A leucine on a helix of Cullin-associated NEDD8-dissociated protein 1 is the landmark of this site, a hydrophobic side chain with lysines and a glutamate close by. The binder is an antibody Fv. All structures and outcomes here are predictions from computation, and none has been checked by experiment.

Target sequence: MASVSYQIANLLEKMTSTDKDFRFMATNDLMSELQKDNIKLDDDSERKVVKMLLKLLEDKNGEVQNLAVKWYTYI

Starting antibody: VH: QVQLKESGPGLVAPSQSLSITCTVSGFSLTDKNINWVRQPPEKGLEWLGMIDGSGNTEYNSALKSRLSITKDNSKSQVFLKMNSLQTDDTARYYCAMANLGGALSYWGQGTLVTVSA VL: NIMMTQSPSSLAVSAGEKVTMSCKSSQSLLDSRLKVDALAWYQQKPGQSPKLLIYWADIQLSGVPDRFTGSGSGTDFTLTINSVQTEDLAVYYCHQFDYLSTFGGGTKLEIK

A model of the two together, with the target as the first chain:
Amino acid sequence: MASVSYQIANLLEKMTSTDKDFRFMATNDLMSELQKDNIKLDDDSERKVVKMLLKLLEDKNGEVQNLAVKWYTYI
Amino acid sequence: QVQLKESGPGLVAPSQSLSITCTVSGFSLTDKNINWVRQPPEKGLEWLGMIDGSGNTEYNSALKSRLSITKDNSKSQVFLKMNSLQTDDTARYYCAMANLGGALSYWGQGTLVTVSA
Amino acid sequence: NIMMTQSPSSLAVSAGEKVTMSCKSSQSLLDSRLKVDALAWYQQKPGQSPKLLIYWADIQLSGVPDRFTGSGSGTDFTLTINSVQTEDLAVYYCHQFDYLSTFGGGTKLEIK
Repeated sequence: MASVSYQIANLLEKMTSTDKDFRFMATNDLMSELQKDNIKLDDDSERKVVKMLLKLLEDKNGEVQNLAVKWYTYI
Repeated sequence: QVQLKESGPGLVAPSQSLSITCTVSGFSLTDKNINWVRQPPEKGLEWLGMIDGSGNTEYNSALKSRLSITKDNSKSQVFLKMNSLQTDDTARYYCAMANLGGALSYWGQGTLVTVSA
Repeated sequence: NIMMTQSPSSLAVSAGEKVTMSCKSSQSLLDSRLKVDALAWYQQKPGQSPKLLIYWADIQLSGVPDRFTGSGSGTDFTLTINSVQTEDLAVYYCHQFDYLSTFGGGTKLEIK
């Protein structure tokens, strides 16, 4: 059994990976989860998500950074 | 790798206009915001204005009547024009890039503009 | 317009010491949508362009040494250098980007 909060926490951890491909995939997956109509985040989870997005806007990998920019523009 | 380089006139007489070009590489001007910041000798930083990826501009309210920022996306160039220069406009003029988060993550080396008769 | 006030204007410390410097804004920098503060810190070493250290009040740019930390919220912000190194000789600027942009006046750090 995996709650939405548990799924989000797992993706956030992967977004800190030293592996750029894991950061990219996790970011893309999180964007998909947040676009679902039934998604509800508590305040703590929402703050962690936003802080991670803002961190990835300056990611050293250009593809991760570009994905984060698209995410920022979308919200 | 992201690079920005300013090119300006060096010396300008009072009451004349300043034109500075920022040439960028490593990114597209449609994707990033370009900001202009100046620094008088031995003084702090003063924000002048910005142009976003779509071409919208914002200006320092105290200087707005004298400033114009434009760009040519195909040439990777951003242009700063400032009218009616006075000696206290003497400064190093920088262009700097921001991602949509607003912080200025990459800066040019700056170009010195001296306003003197 | 949002005014930014930095203090002290200058200070001198010995290498290895902890340094804090203050930045205060005339109004809250909290972004209501993101719930984070639109505040950045820059380092400008003599003869160089400014370099981004911290953005959104406390997010350290990758590649910036861990000794640099940002803190604060609302109108009161602090940059801390936990163990100052000789290469940290610089002027430090805060920058609000909530409404237009405004820089603080700077804090000059000297190493004894």

Numbering runs sequentially along each chain. Antibody residues are marked heavy or light, and unmarked residues belong to the target.

The landmark leucine is L54. At the start, light V36, light W56 and light I59 rest against it, while the heavy chain reaches L57, E58, Q65, V69 and Y72. Each round applies an edit to the incumbent, the best design so far.

## Round 1: light K35D

The predicted consequence of light K35D is greatly weakened binding. Light K35, in CDR-L1, hydrogen bonds to R47 through its own backbone, whereas the variant has no reliable pose. Aspartate keeps that backbone, so its negative charge or shorter side chain may be the trouble.

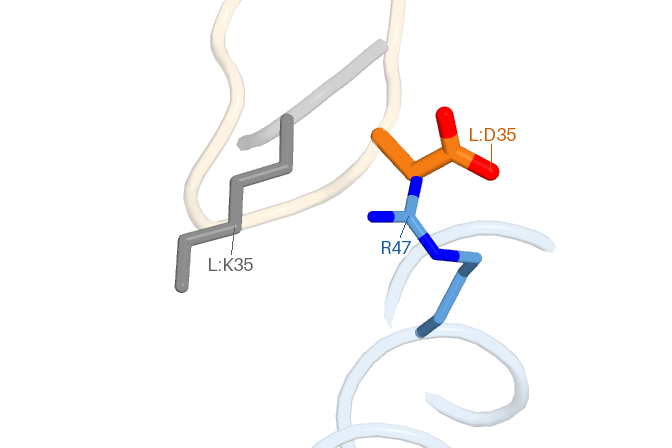
Light K35D overlaid on the earlier design's pose near R47, with the old side chain gray, the new one orange and target residues blue. The close-ups each come from a single predicted structure, whose polar contacts are dashed; the text counts only contacts that most of the models share.

## Round 2: heavy G101N

With heavy G101N, affinity for the target will probably stay about where it is. The CDR-H3 glycine has no steady contact. Asparagine hydrogen bonds to E58 and the backbone of L54, and leans on L57. These added contacts do not earn it a place in the incumbent.

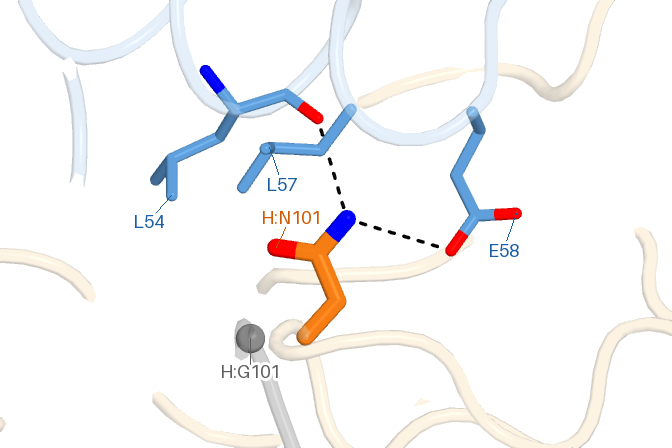
Heavy G101N with L54, L57 and E58.

## Round 3: light R33W

The light R33W edit is predicted to compromise affinity severely. The CDR-L1 arginine hydrogen bonds to the backbone of I75, at the end of the target sequence. Tryptophan leaves no dependable pose, perhaps because a rigid ring cannot imitate a long, flexible, charged donor.

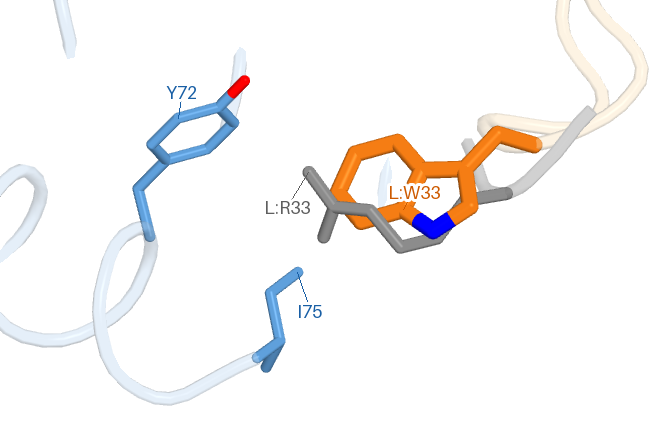
Light R33W with Y72 and I75.

## Round 4: light K35R

Bearing light K35R, the antibody is expected to bind with much the same strength. The backbone bond to R47 gives way to a salt bridge with E46. Light D58 also pairs with R47, but light V36 leaves L54. Gains and losses seem to cancel, and the incumbent stays.

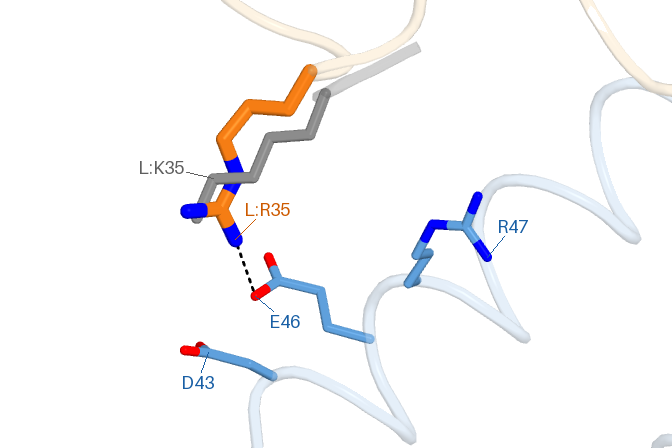
Light K35R with D43, E46 and R47.

## Round 5: light L34D

Light L34D yields an antibody predicted to grip far less firmly than the incumbent. The CDR-L1 leucine sits against V50, and with aspartate no convincing pose emerges. A carboxylate is probably costly to bury against such a hydrophobic neighbour.

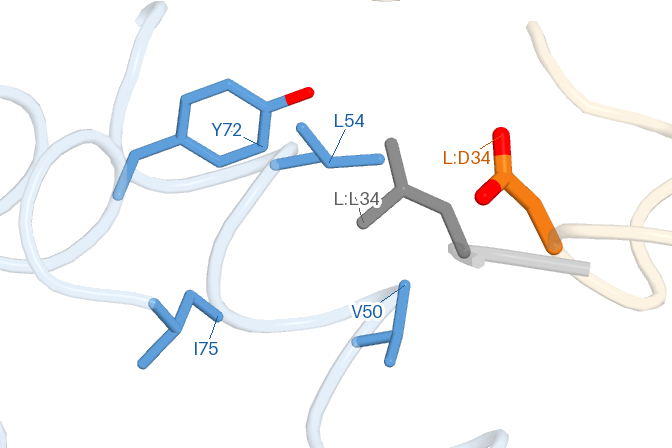
Light L34D with V50, L54, Y72 and I75.

## Round 6: light W56T

When light W56T enters the incumbent, modelled binding declines sharply. The CDR-L2 tryptophan lies against L54, while the threonine variant cannot be placed with confidence. A small side chain presumably leaves bare much of what the broad ring covers.

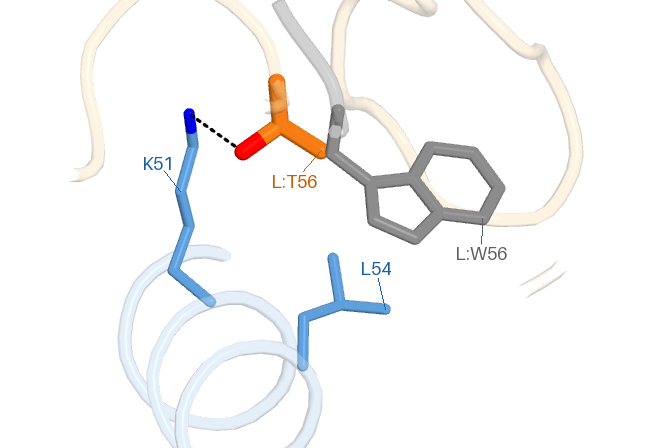
Light W56T with K51 and L54.

## Round 7: light K35P

The computed consequence of light K35P is much weaker binding. A pose with a backbone bond to R47 is replaced by an uncertain one. Proline lacks a backbone NH and constrains the loop. It also removes the long, positive side chain that both tolerated residues, lysine and arginine, provide.

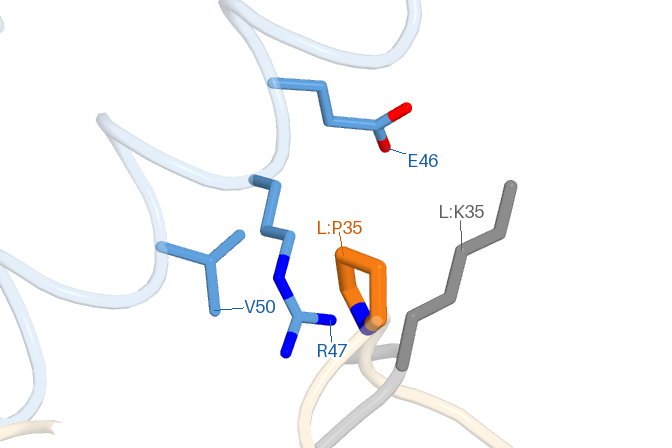
Light K35P with E46, R47 and V50.

## Round 8: light I59G

With light I59G, predicted affinity falls steeply. This CDR-L2 isoleucine nestles among K51, L54 and K55, where the carbon stems of lysine can serve as hydrophobic surface. Glycine offers no side chain to fill that space, a likely reason that no firm pose is found.

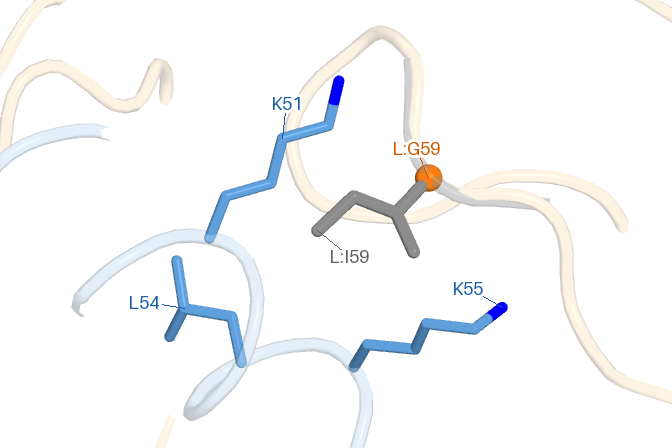
Light I59G overlaid on the earlier design's pose, with K51, L54 and K55.

## Round 9: light D58N

The light D58N edit is expected to cost a great deal of affinity. The CDR-L2 aspartate only grazes K51, yet asparagine leaves the pose unresolved. So faint a contact hardly explains the loss, though negative charge may matter beside this basic stretch of helix.

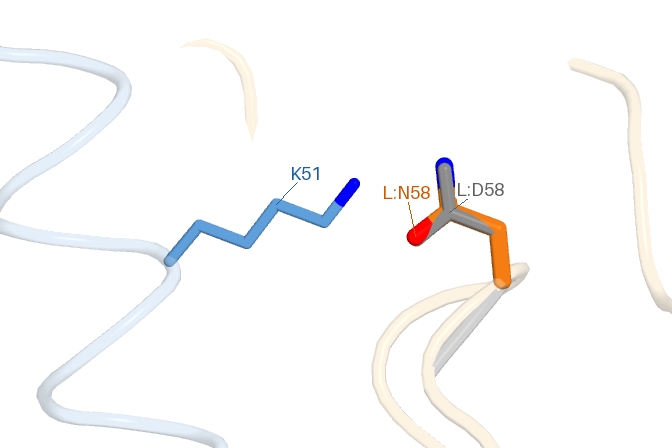
Light D58N overlaid on the earlier design's pose, with K51.

## Round 10: light R33Q

Bearing light R33Q, the antibody is predicted to bind less strongly, though the drop is smaller than with tryptophan. Arginine bonds to the I75 backbone, and the glutamine variant has no trustworthy pose. Glutamine can donate hydrogen bonds too, which suggests that arginine's reach or charge counts.

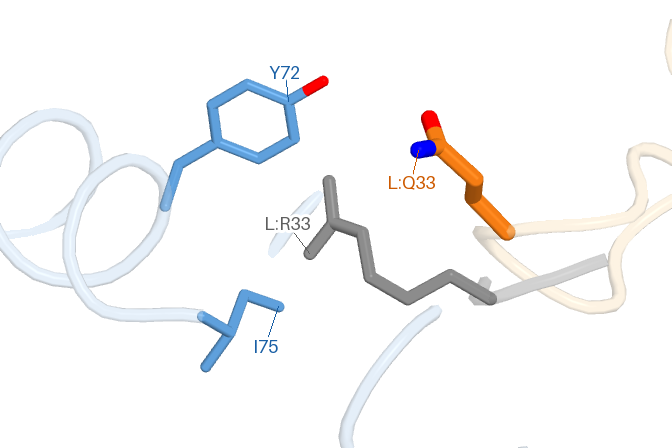
Light R33Q with Y72 and I75.

## Round 11: light V36L

Light V36L yields an antibody expected to grip more firmly, and it becomes the incumbent. In CDR-L1, valine touches L54, whereas the longer leucine rests on R47 and K51, and light L34 now meets L54. Heavy L100 loses V69, and light Y55 loses its bond to the K55 backbone. A better fit of the loop along the helix may outweigh these losses.

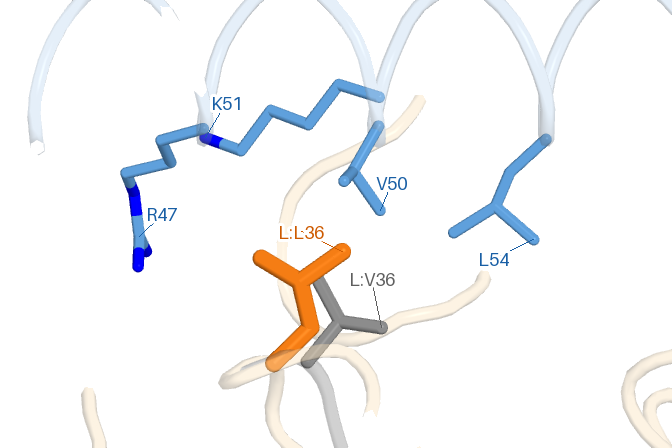
Light V36L with R47, V50, K51 and L54.

## Round 12: light W56L

When light W56L is introduced, computed binding drops heavily. Tryptophan's contact with L54 gives way to an unreliable pose. Leucine is hydrophobic yet fares poorly, as threonine does, so the position seems to need the size or flatness of the ring.

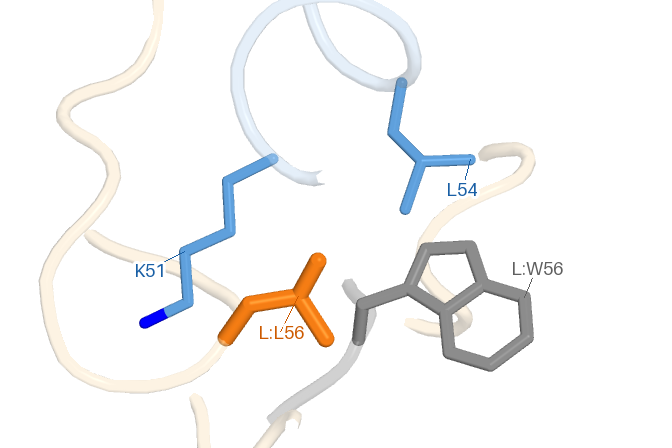
Light W56L with K51 and L54.

## Round 13: light I59F

The modelled consequence of light I59F is greatly weakened binding. Isoleucine fits among K51, L54 and K55, but phenylalanine gives no credible pose. Together with the glycine result, this suggests a space that must be filled without being crowded.

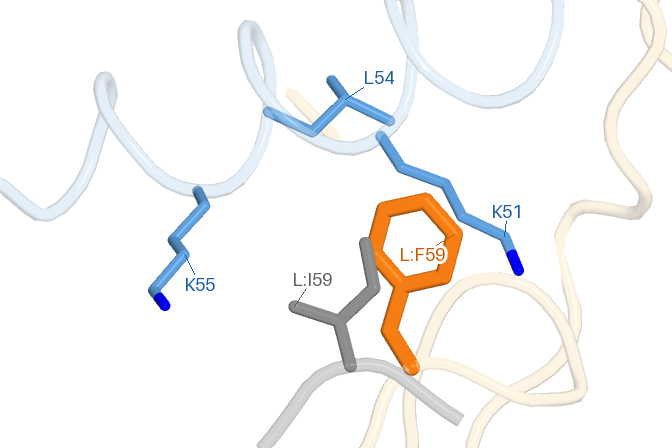
Light I59F with K51, L54 and K55.

## Round 14: heavy G102R

With heavy G102R, predicted affinity increases, and the edit joins light V36L in the incumbent. Neither glycine nor arginine makes steady contact with the target from this CDR-H3 position, so contacts do not explain the gain. An effect on the loop's shape or the overall charge is possible.

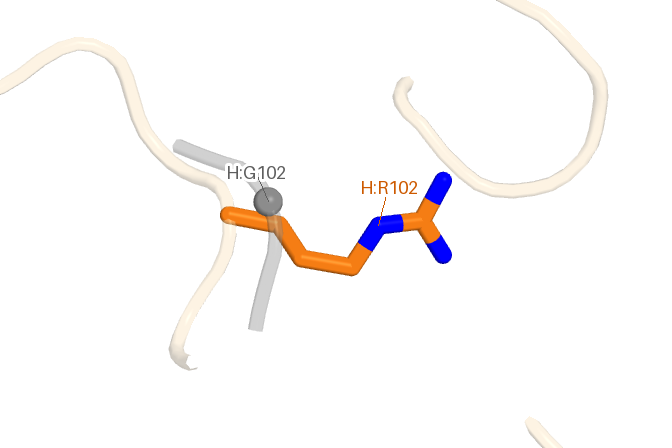
Heavy G102R, with no target residue near enough to be drawn.

## Round 15: light Y55N

The light Y55N edit is predicted to compromise affinity badly. This framework tyrosine hydrogen bonds to the L54 backbone and lies against L54 and E58, while asparagine merely brushes E58. Light L34 loses L54, and light L36 loses R47. A new bond from the backbone of light Q60 to K55 apparently cannot make up for the missing ring.

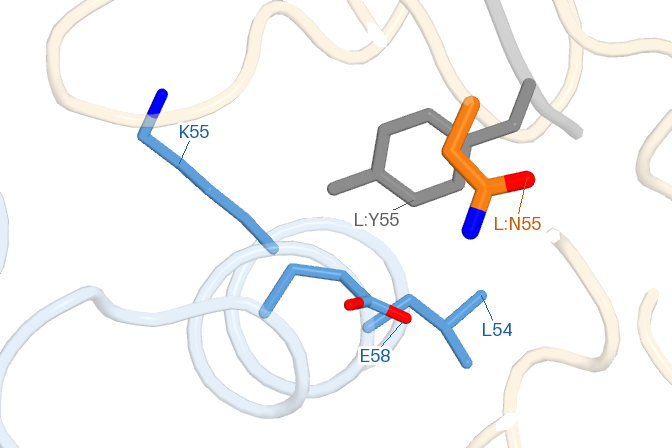
Light Y55N with L54, K55 and E58.

## Round 16: heavy G101N

Bearing heavy G101N, the antibody is now predicted to bind more strongly, and the edit is kept. Glycine only skims L54 and L57. Asparagine presses against both and hydrogen bonds to E58 and the L54 backbone. Meanwhile heavy N99 stops packing against E58, heavy S105 loses its bond to E58, and light L36 leaves R47.

The same edit is neutral in round 2, so its value appears to depend on the background. Light V36L and heavy G102R have both arrived since, and neither can be singled out as the cause.

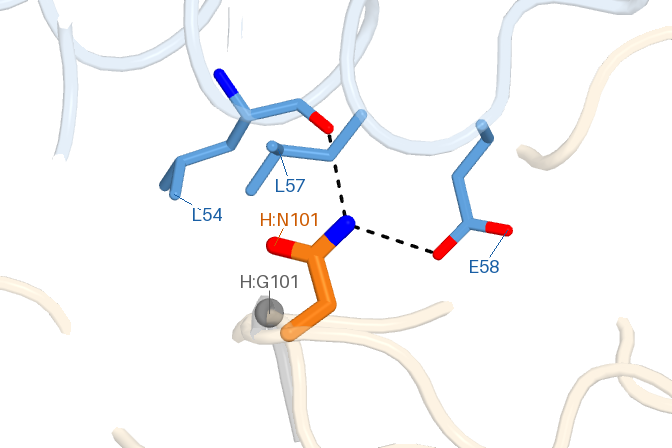
Heavy G101N with L54, L57 and E58.

## Round 17: heavy N99M

Heavy N99M yields an antibody expected to grip far less firmly than the incumbent. The CDR-H3 asparagine rests on L57 and hydrogen bonds to its backbone and to E58. Methionine lies against E58 and Q65, but its side chain cannot supply those bonds. That probably accounts for the loss, despite a new bond from the light Q60 backbone to K55.

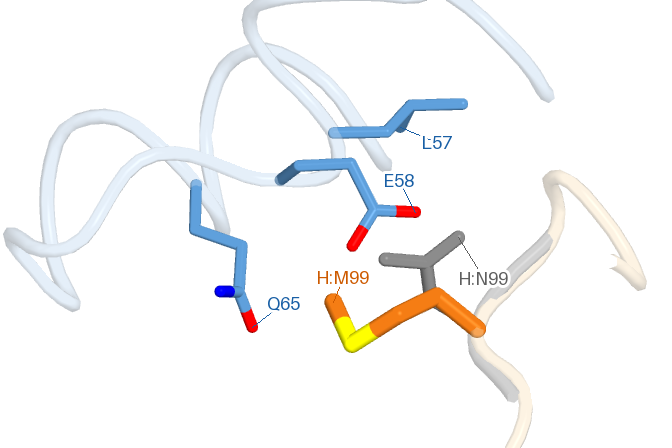
Heavy N99M with L57, E58 and Q65.

## What this target wants

The best design comes from round 16 and carries light V36L + heavy G102R + heavy G101N. It is predicted to bind far better than the starting antibody, with a confidently modelled interface.

Final antibody: VH: QVQLKESGPGLVAPSQSLSITCTVSGFSLTDKNINWVRQPPEKGLEWLGMIDGSGNTEYNSALKSRLSITKDNSKSQVFLKMNSLQTDDTARYYCAMANLNRALSYWGQGTLVTVSA VL: NIMMTQSPSSLAVSAGEKVTMSCKSSQSLLDSRLKLDALAWYQQKPGQSPKLLIYWADIQLSGVPDRFTGSGSGTDFTLTINSVQTEDLAVYYCHQFDYLSTFGGGTKLEIK

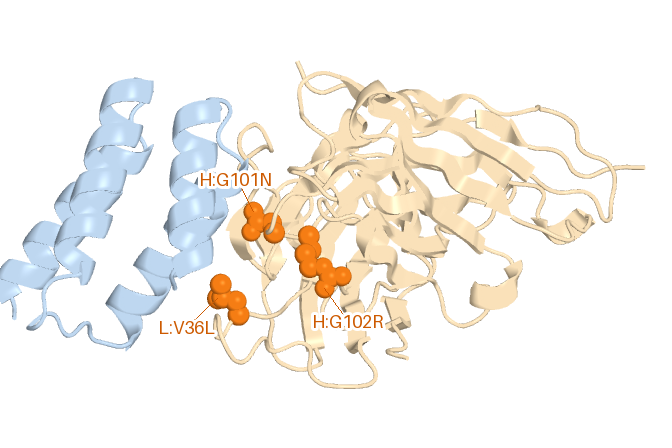
The whole final complex, with the target pale blue, the antibody pale orange and side chains that differ from the start as orange spheres.

Around V50, K51, L54 and K55, the predictions favor closely fitted hydrophobic side chains: leucine at light 34 and light 36, tryptophan at light 56 and isoleucine at light 59. Next to E58 they favor the tyrosine at light 55. Heavy L100 against V69 and Y72, and light L61 against E58, also contribute contacts, though neither is varied here.

For hydrogen bonding to E58 and the backbones of L54 and L57, they favor asparagine at heavy 99 and, in the final background, at heavy 101. Among charged residues, they favor arginine at light 33 for the Y72 and I75 backbones, lysine or arginine at light 35, and aspartate at light 58, which ends up in a salt bridge with K51. Arginine at heavy 102 is favored for reasons the contacts leave open.

The predictions argue against shrinking the aromatic residues, emptying or overfilling light 59, placing aspartate at light 34 or light 35, putting proline at light 35, removing the charge at light 33 or light 58, and trading the hydrogen bonds of heavy N99 for hydrophobic contact.